Student: The target is an RNA polymerase sigma-70 region 4 domain-containing protein: MKANKYTVPFIVSLIQNKDKIGESRFYKADLSACDILIDLDTILEKANLTAKQQYILENCWIKGYTQDEVAKKLGITQQMCVKHCNAIKKKIERVLMDMGEIM

The starting minibinder is: MREELEDLRYDLNVAQETLEKVLRRGGISEAEFERLSTRVANLRVQVLRLLMEIKGKPEPSEEEIKRGEELYDRAYDLIKEIFEVYRASQ

Predicted starting complex, target first:
Amino acid sequence: MKANKYTVPFIVSLIQNKDKIGESRFYKADLSACDILIDLDTILEKANLTAKQQYILENCWIKGYTQDEVAKKLGITQQMCVKHCNAIKKKIERVLMDMGEIM
Amino acid sequence: MREELEDLRYDLNVAQETLEKVLRRGGISEAEFERLSTRVANLRVQVLRLLMEIKGKPEPSEEEIKRGEELYDRAYDLIKEIFEVYRASQ
Repeated sequence: MKANKYTVPFIVSLIQNKDKIGESRFYKADLSACDILIDLDTILEKANLTAKQQYILENCWIKGYTQDEVAKKLGITQQMCVKHCNAIKKKIERVLMDMGEIM
Repeated sequence: MREELEDLRYDLNVAQETLEKVLRRGGISEAEFERLSTRVANLRVQVLRLLMEIKGKPEPSEEEIKRGEELYDRAYDLIKEIFEVYRASQ
């Protein structure tokens, strides 16, 4: 069994909690936590998000604004903001598939 | 407490693999798979957060102990639910 099981929901939840996880000190005995944060950075880099997608990820998942609030900021419908969030998840899913993490 | 949280990390990974097996054999809808997988993912991150918060301390705080106990209860309830789905799909 792999020490780190990456799924799309796990990556999304990591993004939402990145600040809290990243406040801890780095120690050799906890290499899996450090590997996870490194892998997260790699996954997001490979996802090649557009500037709009990065804005949505930052505001919806990191800052915690609702999709309705972010839609208003962008001048789009809430439904369109949901479609962009799903597009981000699809890009993450594609990266995980290319890495051999999921089918 | 730390060792118990590491055991929980392992058990949550196994639960996710079990869900994936059930999905492959058609024993769970995609909607239910996504719902359960999201719950597993959230618990895995909460376990990771708590492990990082207690790292390097001689003892966890009373608040951290209570969070750990609540996390155990929620996680093993979910793990039990997933294994029930697995058994039903055989």

How does it sit?

Tutor: The structures and binding effects here are all model predictions, not experimental findings. Binder helix 2 lays A41, V45, L48 and M52 along a largely hydrophobic surface that includes target F10, L14, I21 and I36. Helix 1 meets the target's N-terminal loop, from M1 to T7.

Student: Can you tell me whether R9A+L48V damages the interface?

Tutor: Yes, binding likely suffers. Binder R9, on helix 1, only grazes the target, while L48 rests against target I21, A33 and I36. The mutant has no reliable pose, and the two effects can't be separated.

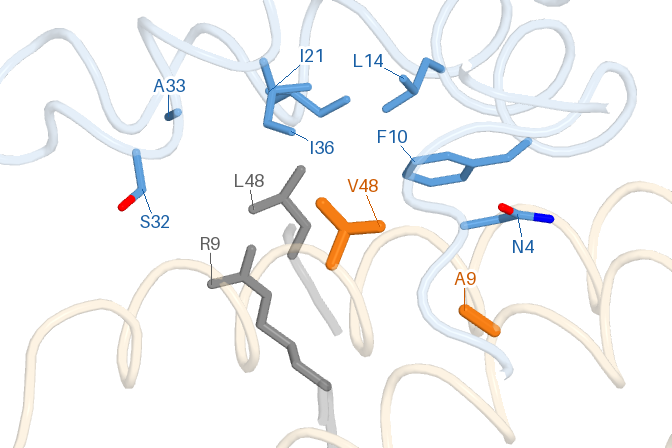
R9A+L48V near target N4, I21, A33 and I36, with old side chains gray, new ones orange and target residues blue. Dashes in these pictures mark polar contacts in a single prediction; the text goes by what most predictions agree on, which may be fewer bonds.

Student: How's binding affected by R49M?

Tutor: Very positively, in the prediction, making this the current lead. On helix 2, methionine gives up a hydrogen bond to target N17 but still lies against N17, K20 and I21. An uncharged chain probably suits that lysine and isoleucine better.

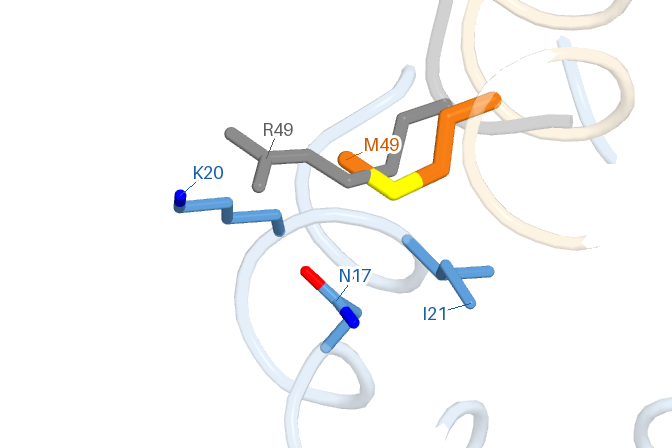
R49M beside target N17, K20 and I21.

Student: Should R44E+K55R+A75G go into the affinity-maturation round?

Tutor: No; it seems to undermine predicted binding severely. Binder R55 gains a salt bridge to target D30, but position 44 on helix 2 loses its hydrogen bond to target K5's backbone, and helix 1 sheds loop contacts. Position 75, on helix 3, stays off the interface.

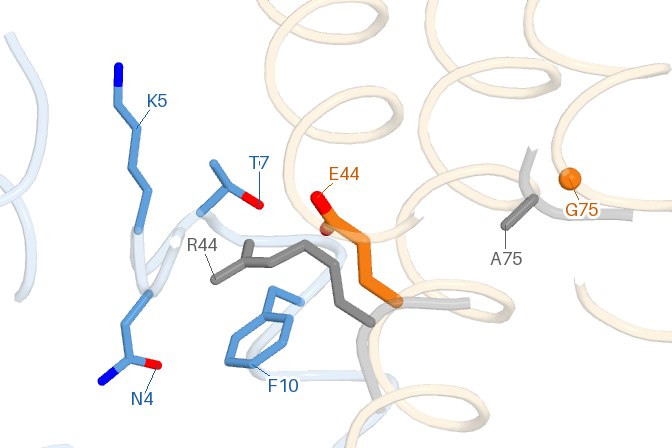
R44E and A75G, with target K5 and F10.

Student: Does R9V harm the interface?

Tutor: Yes, binding is expected to weaken. In the current lead, R9 hydrogen-bonds to target N4. Valine's side chain cannot do that and merely brushes target A3.

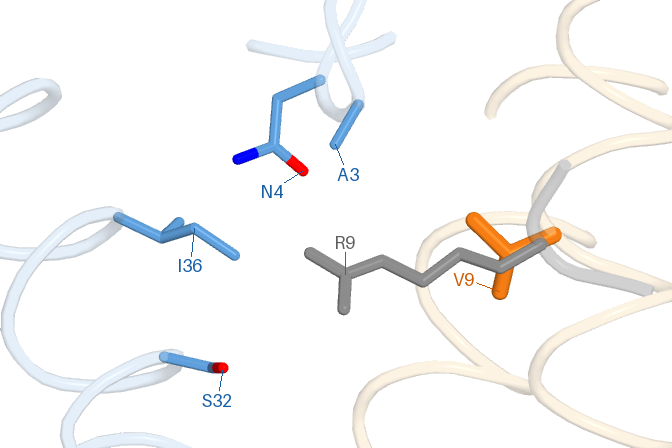
R9V near target A3 and N4.

Student: How does binding respond to N42H+R44I?

Tutor: Negatively, as modelled. Helix 2 loses hydrogen bonds from position 42 to target S13 and from 44 to target K5, though I44 still touches target F10. Either loss could contribute.

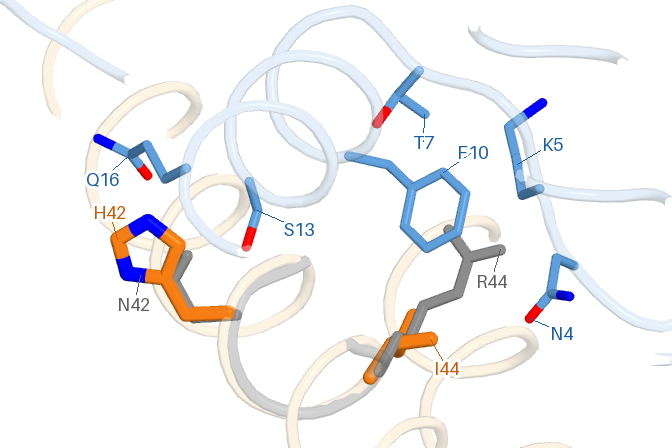
N42H+R44I near target K5, F10 and S13.

Student: Is R25K+R44E+Y72F worth taking forward?

Tutor: No; predicted binding falls. Binder positions 25 and 72 make no lasting contact. With E44, the bond to target K5 again disappears, along with helix 1 contacts to target A3, K5 and T7, suggesting a loosened loop.

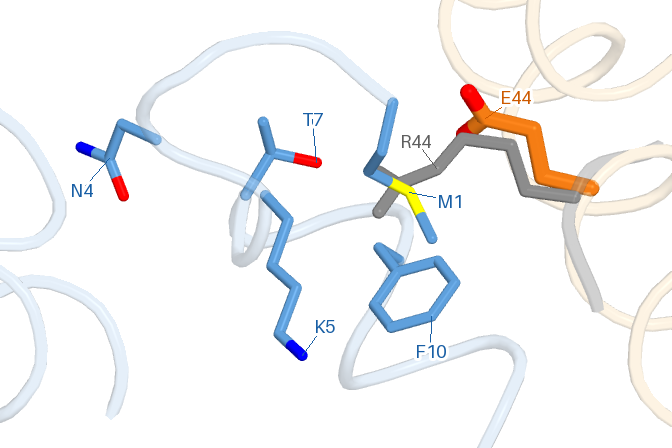
R44E near target K5, T7 and F10.

Student: Would L48V alone damage the interface?

Tutor: Yes, predicted binding suffers badly, and no dependable pose emerges. Binder L48 reaches target I36, and the shorter valine may leave that hydrophobic space unfilled.

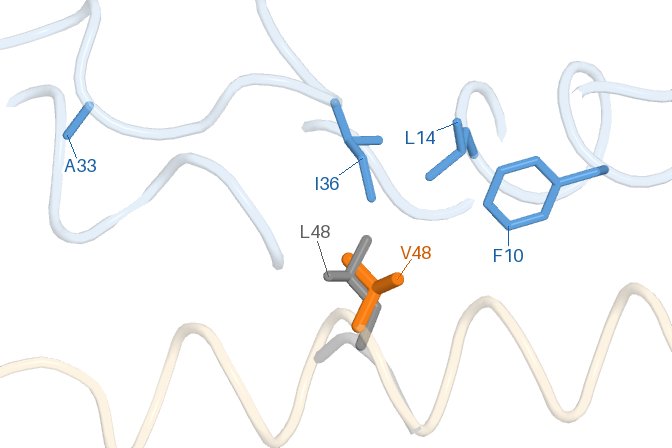
L48V among target F10, L14, A33 and I36.

Student: What does R44K+M52L+K55R do to binding?

Tutor: It lowers it, by prediction. Binder K44 keeps the backbone bond to target K5 but loses the packing there. L52 trades target Y27 for S24 and D30, and R55 forms a salt bridge with target D30, without a net benefit.

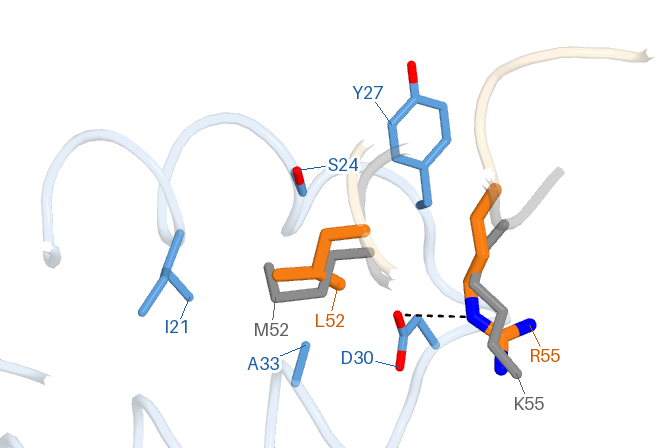
M52L and K55R near target S24, Y27 and D30.

Student: Should Q16T go into the maturation round?

Tutor: It's optional; predicted binding seems unaffected, so the current lead stays. On helix 1, the shorter threonine keeps target K5 and lets go of T7, a contact that appears dispensable.

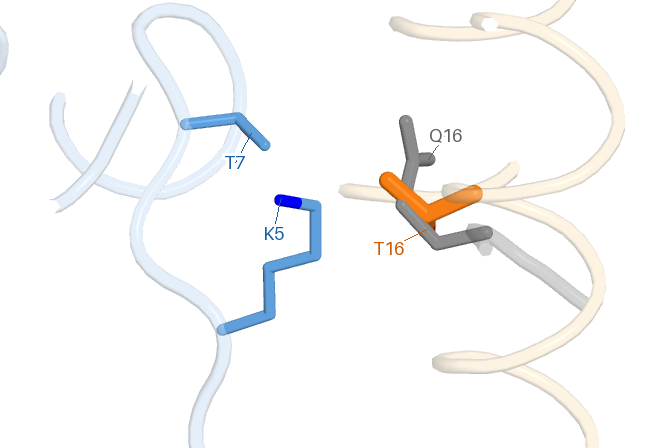
Q16T beside target K5 and T7.

Student: Does Q16E+A41V+R44K hurt the interface?

Tutor: Yes, modelled binding drops sharply. Binder A41 nestles against target P9 and F10, where valine might be crowded, but without a trustworthy pose no single change can be blamed.

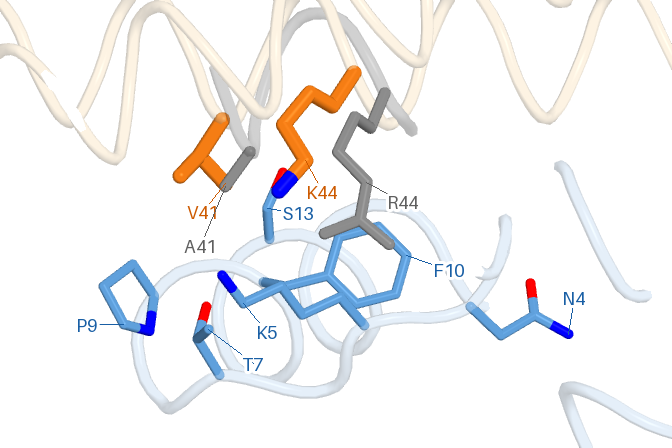
A41V and R44K near target K5, P9 and F10.

Student: How's binding affected by R44K alone?

Tutor: Negatively, the prediction says. Lysine preserves the charge, the backbone bond and contact with target F10, but stops packing against target K5. In this pose, arginine's broad tip may fit the loop better.

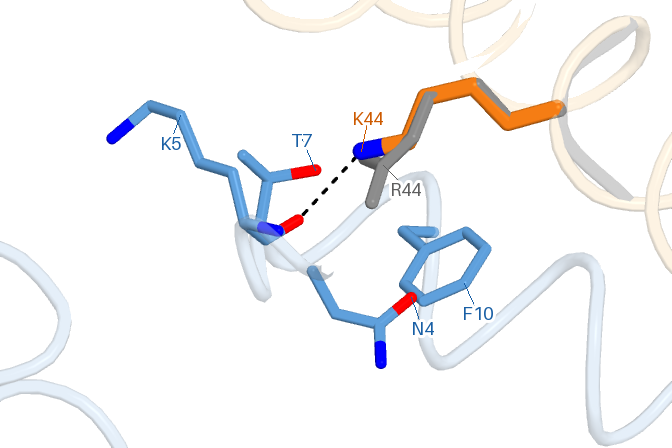
R44K beside target K5 and F10.

Student: Does Y10F+R44A belong in the maturation round?

Tutor: It's optional; computed binding is about level, and the current lead stands. Binder F10 leaves target M1, and A44 leaves target K5. However, the pose shifts, bringing helix 3's Y76 and F83 onto target K5 and T7, which may compensate.

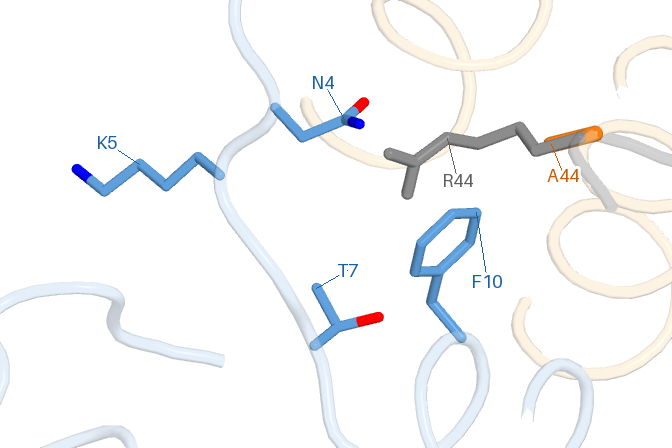
R44A near target K5, T7 and F10.

Student: Would R9L+R44Y+E53H damage the interface?

Tutor: Yes, predicted binding suffers greatly. The mutant removes the arginines that bond to target N4 and K5, while binder E53 has no steady contact to lose. Its pose is too uncertain to explain more.

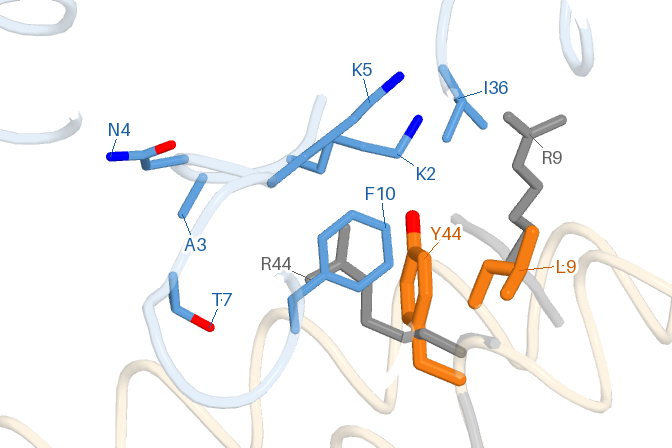
R9L and R44Y near target N4, K5 and F10.

Student: How does binding fare with N13Q+A41Y?

Tutor: Far worse, as predicted, with no reliable pose. Binder N13, on helix 1, bonds to target A3's backbone, and A41 sits against target P9 and F10. Longer or bulkier replacements could disturb either fit.

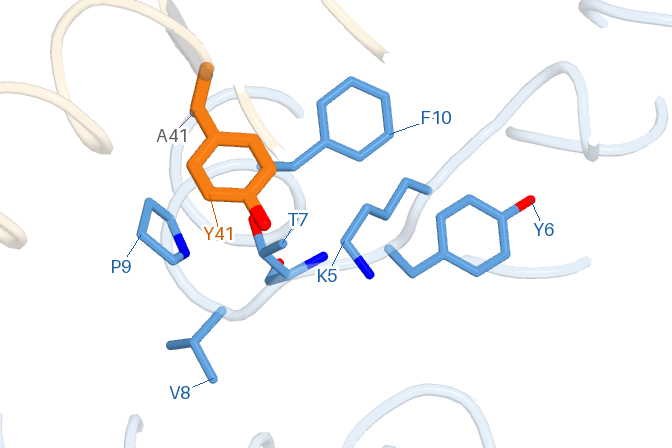
A41Y laid onto the earlier design's pose, near target P9 and F10.

Student: Should T18D+R44I go into the maturation round?

Tutor: Yes; it seems to boost predicted binding greatly, and becomes the current lead. Binder I44 keeps target F10 and releases K5, while D18 on helix 1 has no steady contact. The pose shifts: helix 1 loses loop contacts, while helix 3 brings Y76 onto target M103 and I79 onto target T7 and M103. That new surface may explain the gain, but R44I also appears in the weaker N42H mutant, so its partner change matters.

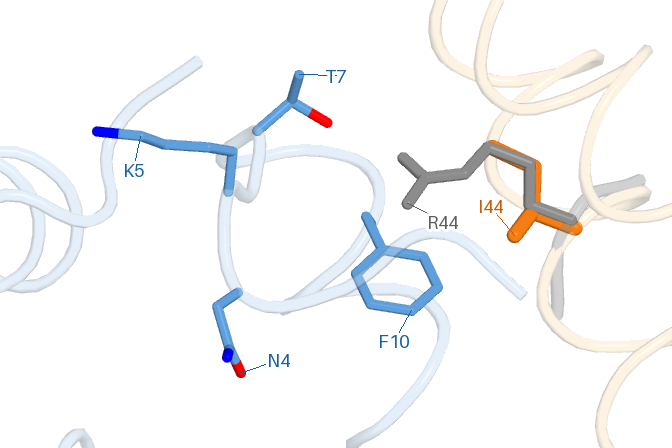
R44I near target K5, T7 and F10.

Student: Does R2E+I44M+Q46K harm the interface?

Tutor: No, it is predicted to benefit binding, and this is now the current lead. Binder M44 still meets target F10, and positions 2 and 46 stay off the interface. Binder D73 and Y76 gain target M1 and K5, respectively. Flexible methionine may help helix 3 settle, though its effect isn't isolated.

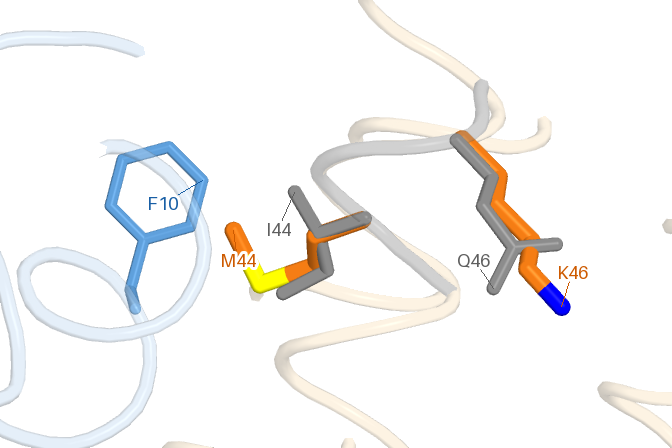
I44M and Q46K, with target F10.

Student: How's binding affected by L48Y+D73Y+I79T?

Tutor: Very negatively, in the model. Binder Y48 adds a hydrogen bond to target A33's backbone, but Y73 abandons target M1 and K2, and T79 loses target M103 and only skims T7. Helix 3's weakened hold probably contributes.

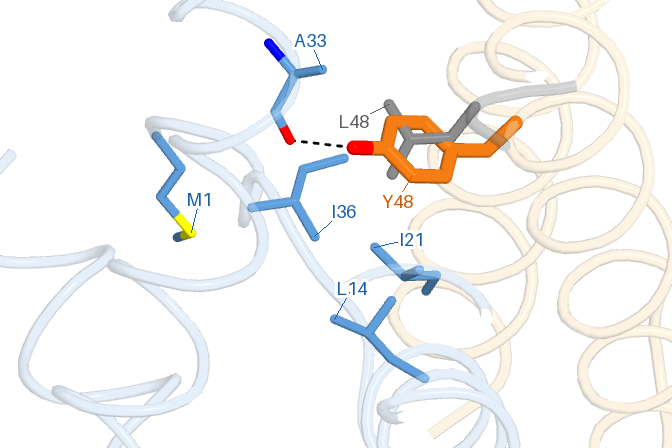
L48Y near target I21, A33 and I36.

Student: Should E69L+K80Q be taken forward?

Tutor: No; it seems to reduce predicted binding. On helix 3, L69 still touches target M1, while Q80 swaps packing against target M103 for a bond to target K5's backbone. Binder F83 picks up M103, but contacts with target F26 and Y27 fade, which may add to the cost.

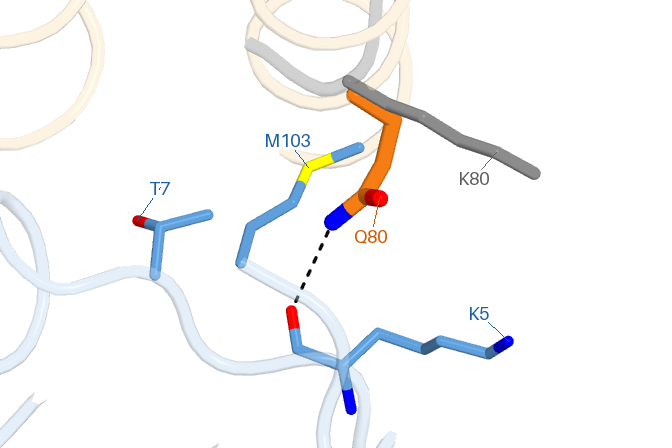
K80Q near target K5, T7 and M103.

Student: Which design comes out best?

Tutor: The one carrying R2E+T18D+R44M+Q46K+R49M, predicted to bind far better than the start, with a confidently modelled interface: MEEELEDLRYDLNVAQEDLEKVLRRGGISEAEFERLSTRVANLMVKVLMLLMEIKGKPEPSEEEIKRGEELYDRAYDLIKEIFEVYRASQ

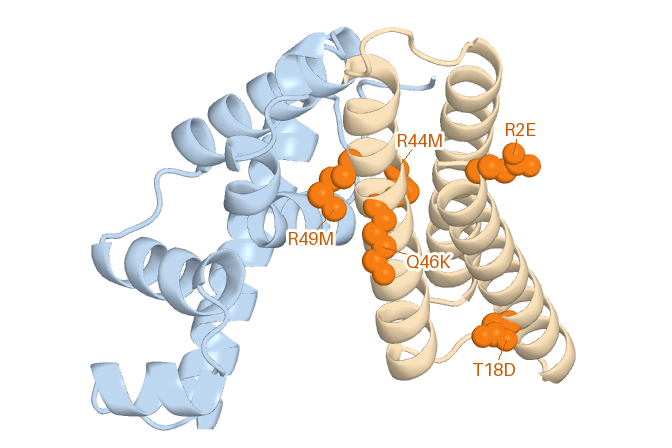
The final complex, with the target pale blue, the binder pale orange and side chains that differ from the start as orange spheres.

Student: So what does this target want from a binder?

Tutor: The predictions favor a mostly hydrophobic helix 2: small A41 against target P9 and F10, M44 and V45 on target F10, leucine at 48 by target I36, and uncharged M49 and M52 around target I21. Polar partners complete that face, with binder N42 bonding to target S13 and K55 pairing with target D30.

They also favor an engaged helix 3, with acidic D73 and D77 at target K2, and the large side chains of Y76, I79, K80 and F83 covering target K5, T7 and M103. They disfavor valine at 9 or 48 and lysine at 44. Bulk at 41, glutamate at 44 and stripping helix 3's contacts also look risky, though that evidence comes only from combined changes.